The target is recombination protein RecR from Phytoplasma mali.

Target sequence: MKNSPTVEKLIESFTLLPGVGKKTAERYTFFLINQKNKNKILYLSKHLKELVNNIKSCNICGYITEKNICNFCSDSQRDHSTIMIVADNRDVYCFEKINHYHGLYHILGGLIDFSRCIKPENLNFNSLKDRLKTIKEIIIATNSTLEGEITATYSKKFLKKYLKDEKIKITKLAYGIPIGLDFNYLDEKTLCNAINNRNNFKGENE

Starting binder: STDDERNNRRFRRAMEGLLDEYDRLPQDREVLKILRRLAEFLRDFFDDPRAKRLFMRKARRMLLRVKPEYDEPKRRLEEVIEQLS

All structures and changes in binding described here are predictions, not measurements.

## Variant 1: D3P and K33R

In the starting binder, our first baseline, Asp3 rests against RecR Asn199 and Asn200 and hydrogen-bonds to the latter's backbone, while Lys33 grazes RecR Cys117. With D3P and K33R, predicted binding stays about the same, so neither is kept. The pose shifts, Pro3 finds no steady partner, and Arg33 only brushes the target's Phe114 loop. New hydrogen bonds from binder Asn7 and Arg13 may offset the losses.

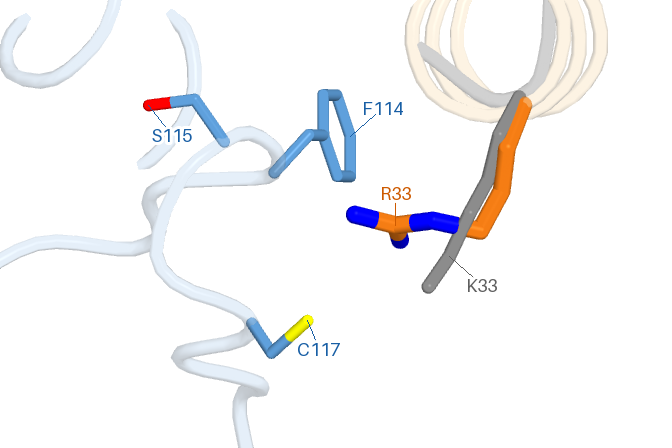
K33R beside RecR Phe114, Ser115 and Cys117, with the old side chain gray, the new one orange and target residues blue. Only one of the repeated predictions is pictured each time, with dashes for its possible hydrogen bonds; the text follows the consensus of the predictions, so the two can differ.

## Variant 2: F41Y

Phe41, on the binder's second helix, sits against RecR Phe114, Ile150 and Thr153. F41Y likely makes the binder looser than the baseline and is dropped. No reliable pose emerges, but a plausible cause is the cost of burying a hydroxyl in this largely nonpolar patch.

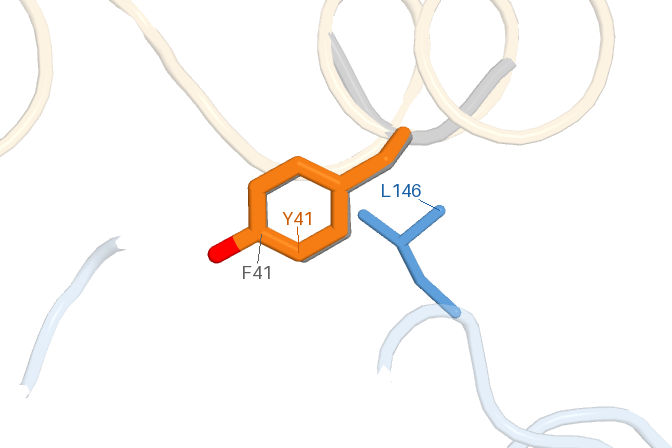
F41Y with RecR Leu146, the old binder superimposed on the new pose.

## Variant 3: F46V

Phe46, in a binder loop, leans on RecR Thr153. Relative to the baseline, F46V greatly strengthens the predicted association and is carried forward. Val46 hardly reaches that threonine, but binder Asn7 gains hydrogen bonds to RecR Asn199 and the Asn200 backbone, and binder Arg13 gains one to RecR Tyr175. Removing the bulky ring may let the first helix seat better.

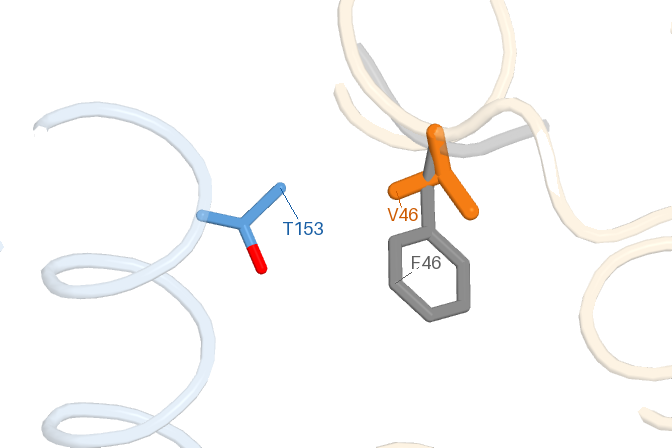
F46V next to RecR Thr153.

## Variant 4: D3L and L38M

Binder Asp3 holds RecR Asn199 and Asn200, while Leu38 on the second helix contacts RecR Phe114 and Leu146. Per the model, D3L with L38M probably lowers affinity sharply, so the baseline stands. Leu3 moves to RecR Gly203 through Asn205, Met38 keeps only the phenylalanine contact, and binder Asn7 and Arg10 lose hydrogen bonds. Either mutation could be responsible.

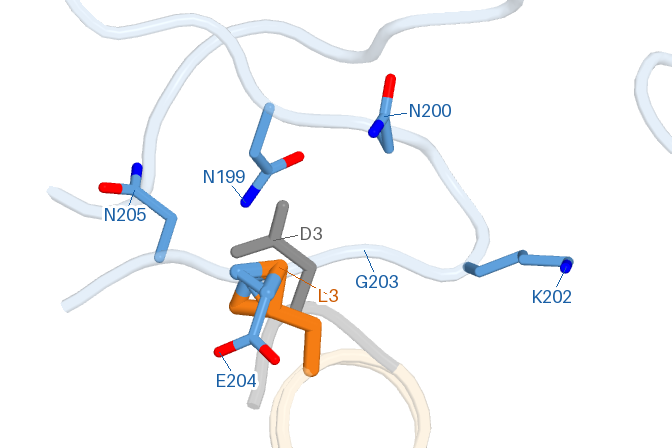
D3L with RecR Asn199, Asn200 and Lys202 through Asn205.

## Variant 5: F45Q

Phe45, at the end of the binder's second helix, lies against RecR Tyr154 and Lys157. When F45Q is modeled, the complex is strongly destabilized, and the mutation is discarded. Gln45 keeps the lysine contact but loses the tyrosine, and binder Leu38 comes off RecR Leu146. A flexible amide probably cannot replace the ring's broad packing surface.

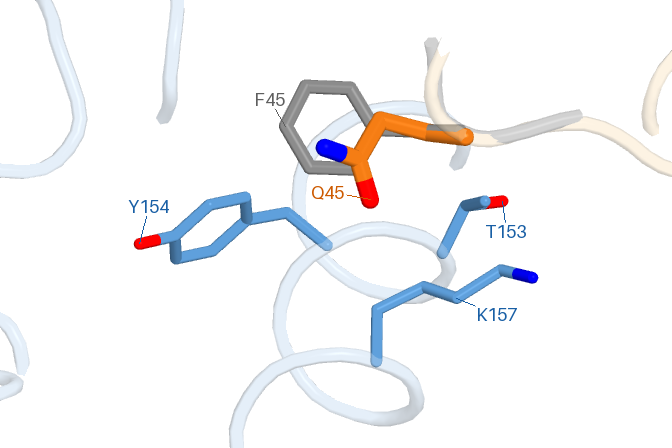
F45Q beside RecR Thr153, Tyr154 and Lys157.

## Variant 6: N7Y and R37E

Binder Asn7 hydrogen-bonds to RecR Asn199 and Asn200 and touches Phe201. Binder Arg37 lies against RecR Phe114 and bonds to its backbone. N7Y with R37E is expected to lower affinity, and the pair is dropped. Tyr7 reaches RecR Lys172 and Tyr175, and Glu37 forms a salt bridge with RecR Lys119. These gains may not repay the original hydrogen bonds lost at binder positions 3, 7, 10 and 37.

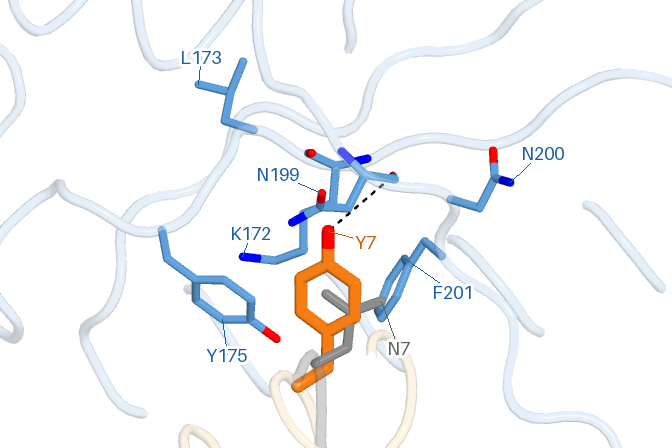
N7Y among RecR Lys172, Tyr175, Asn199, Asn200 and Phe201.

## Variant 7: A14Q and R37L

Ala14, on the binder's first helix, touches RecR Leu146, and binder Arg37 engages RecR Phe114. For the A14Q and R37L variant, predicted binding deteriorates badly, leaving the baseline in place. The pose is too uncertain to interpret. A polar amide beside the leucine could be costly, as could losing the arginine's hydrogen bond.

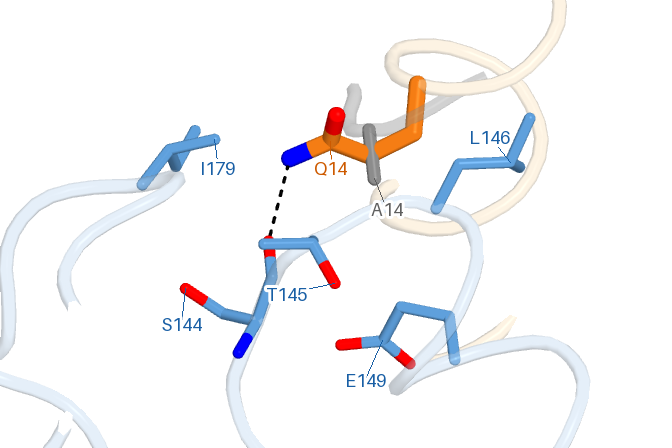
A14Q near RecR Ser144, Thr145, Leu146, Glu149 and Ile179.

## Variant 8: N7F and R37H

Binder Asn7 bonds to the target's Asn199 loop, and binder Arg37 to its Phe114 loop. N7F with R37H likely makes a much looser binder, and neither is kept. His37 still touches RecR Phe114, but Phe7 relocates to RecR Ala152, Thr153 and Lys172, and binder Asp3 loses both asparagine partners. A phenyl ring cannot reproduce the amide's hydrogen bonds, though His37 may share the blame.

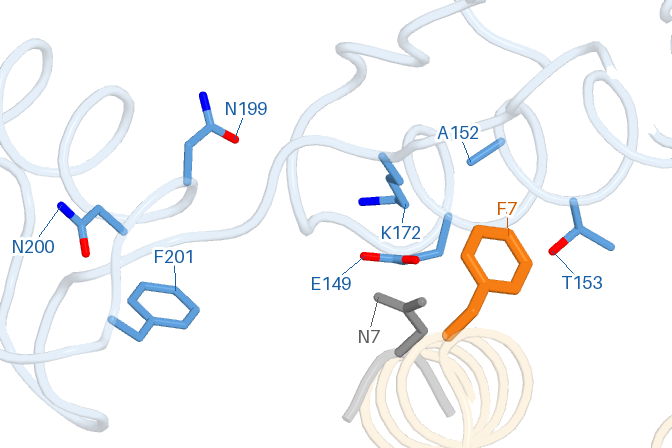
N7F with RecR Ala152, Thr153, Lys172 and Asn199 through Phe201.

## Variant 9: R37E and F45Y

On the binder's second helix, Arg37 contacts RecR Phe114, and Phe45 contacts RecR Tyr154 and Lys157. Together, R37E and F45Y strengthen the computed association, giving a new baseline. Both new residues keep the old packing partners, while hydrogen bonds from binder positions 13 and 37 disappear. The contacts do not explain the gain, although tyrosine preserves the ring that glutamine lacks.

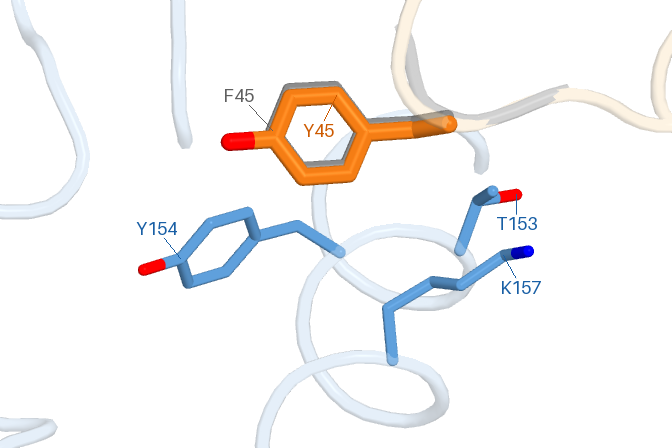
F45Y beside RecR Thr153, Tyr154 and Lys157.

## Variant 10: D4N and E37I

Binder Asp4 sits near the like-charged RecR Glu206, and binder Glu37 rests on RecR Phe114. When D4N and E37I are modeled, the complex is severely destabilized, so both are discarded. There is no dependable pose to inspect. Removing a repulsion should help in principle, which casts suspicion on the branched Ile37, but Asp4 might also stabilize the start of its helix.

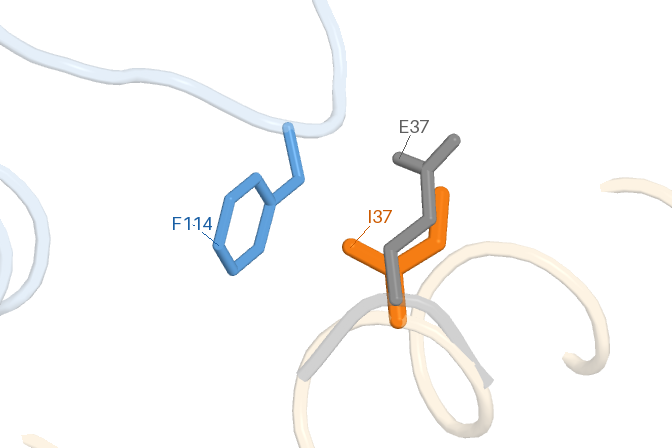
E37I next to RecR Phe114.

## Variant 11: A14L

Binder Ala14 touches only RecR Leu146. A14L is expected to leave affinity about where it is and is not adopted. Leu14 additionally reaches RecR Thr145, Glu149 and Ile179, while binder Asp3 and Asn7 lose contacts with the target's Asn199 loop. A larger nonpolar side chain seems to fit, at the price of contacts elsewhere.

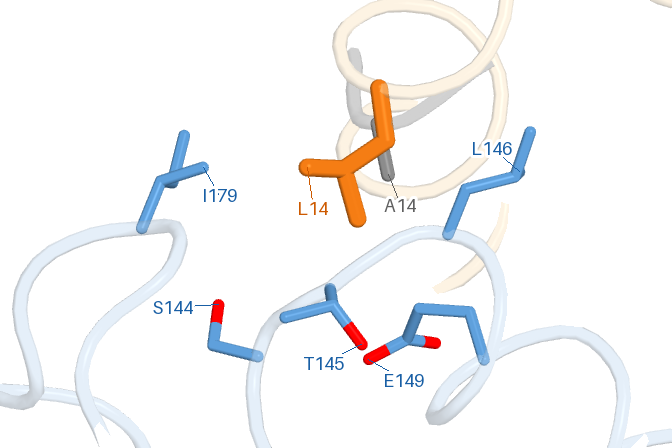
A14L among RecR Ser144, Thr145, Leu146, Glu149 and Ile179.

## Variant 12: F11H and L38I

Phe11, on the binder's first helix, nestles against RecR Leu146, Glu149 and Ile150, while binder Leu38 touches RecR Phe114. For the F11H and L38I variant, predicted binding deteriorates steeply, and the baseline stays. The binder cannot be placed with confidence. Histidine may be too polar here, or isoleucine's branching may disturb the packing.

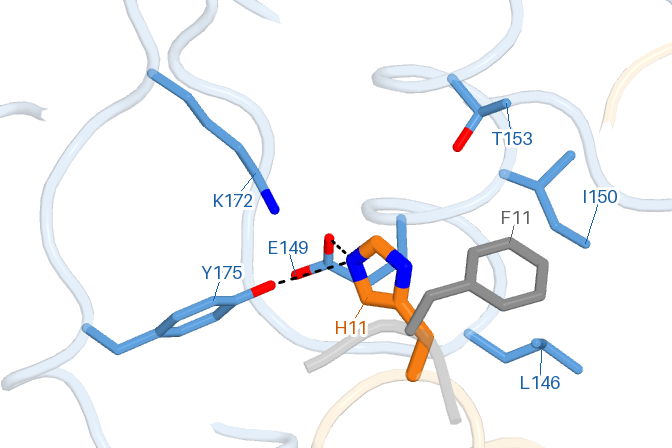
F11H with RecR Leu146, Glu149, Ile150, Thr153, Lys172 and Tyr175.

## Variant 13: L38Y

In the baseline, binder Leu38 contacts just RecR Phe114. L38Y likely makes the binder neither tighter nor looser, so leucine stays. Tyr38 adds RecR Leu146 and Ile150, but binder Arg10 stops packing against RecR Lys172 and Tyr175. There appears to be room for a ring, with gains and losses roughly cancelling.

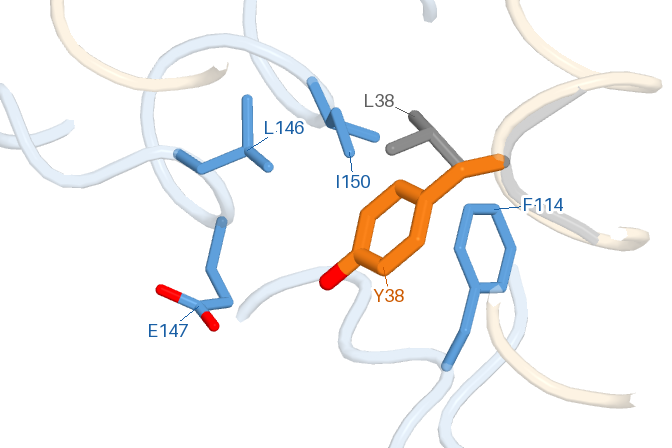
L38Y among RecR Phe114, Leu146, Glu147 and Ile150.

## Variant 14: L18R and K33R

Leu18, on the binder's first helix, rests on RecR Leu146, and Lys33, on the second, skims RecR Cys117. L18R with K33R strengthens the predicted association, and both join the baseline. Arg18 keeps the leucine contact and adds a salt bridge to RecR Glu147, while Arg33 hydrogen-bonds to the RecR Phe114 backbone. Arginine's nonpolar stem and charged tip seem well suited to neighboring leucine and glutamate, but either mutation could supply the gain.

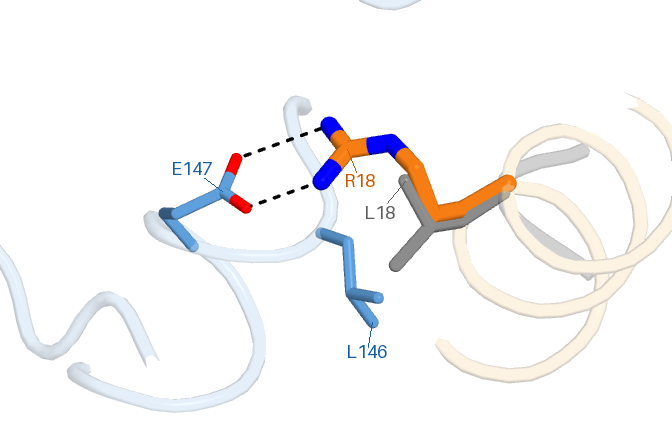
L18R beside RecR Leu146 and Glu147.

## Variant 15: R13Q and M15F

On the binder's first helix, Arg13 lightly contacts RecR Ile179, and Met15 lies against RecR Leu146. Per the model, R13Q with M15F probably does not alter affinity, and the pair is left out. Phe15 keeps the leucine contact, while Gln13 bonds to the RecR Lys189 backbone and touches RecR Asn193. Binder Asp3 loses its asparagine partners, suggesting an even trade.

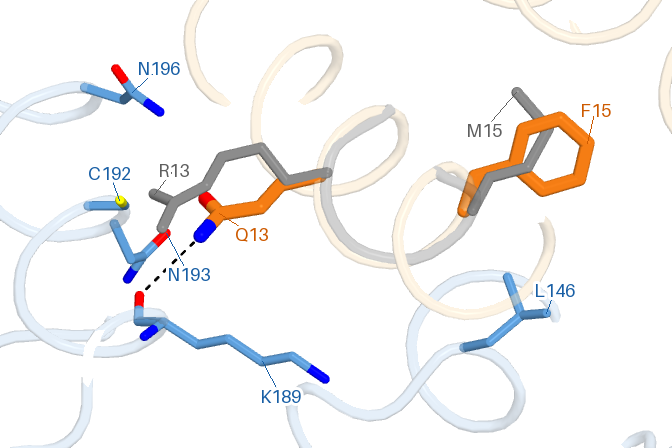
R13Q and M15F with RecR Leu146, Lys189, Cys192, Asn193 and Asn196, the old binder superimposed on the new pose.

## What RecR wants from a binder

The best design is variant 14, which carries L18R, K33R, R37E, F45Y and F46V and is predicted to bind far better than the start.

Final binder: STDDERNNRRFRRAMEGRLDEYDRLPQDREVLRILRELAEFLRDYVDDPRAKRLFMRKARRMLLRVKPEYDEPKRRLEEVIEQLS

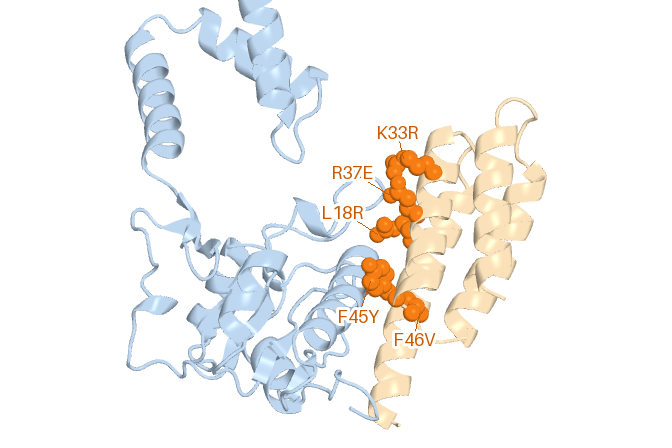
The final complex, with RecR pale blue, the binder pale orange and side chains that differ from the start as orange spheres.

The predictions favor a nonpolar center, with binder Phe11, Ala14, Met15, Ile34, Leu38 and Phe41 covering RecR Phe114, Leu146 and Ile150. They also favor an aromatic ring at binder position 45, against RecR Tyr154 and Lys157, and valine over phenylalanine at position 46. Extra bulk from Leu14 or Tyr38 is tolerated without benefit.

Around that center, the favored contacts are polar. Binder Asp3, Arg6 and Asn7 hydrogen-bond to the target's Asn199 loop, and binder Arg10, Arg18 and Asp47 pair with RecR Glu149, Glu147 and Lys157, respectively. The binder's Arg18, Arg33, Glu37 and Tyr45 are supported only as parts of double mutations.

The clearest things to avoid in the binder are tyrosine at 41 and glutamine at 45. Aromatics at 7, histidine at 11, leucine, isoleucine or histidine at 37, and methionine or isoleucine at 38 are also suspect, though each is predicted to fare poorly only alongside a second mutation.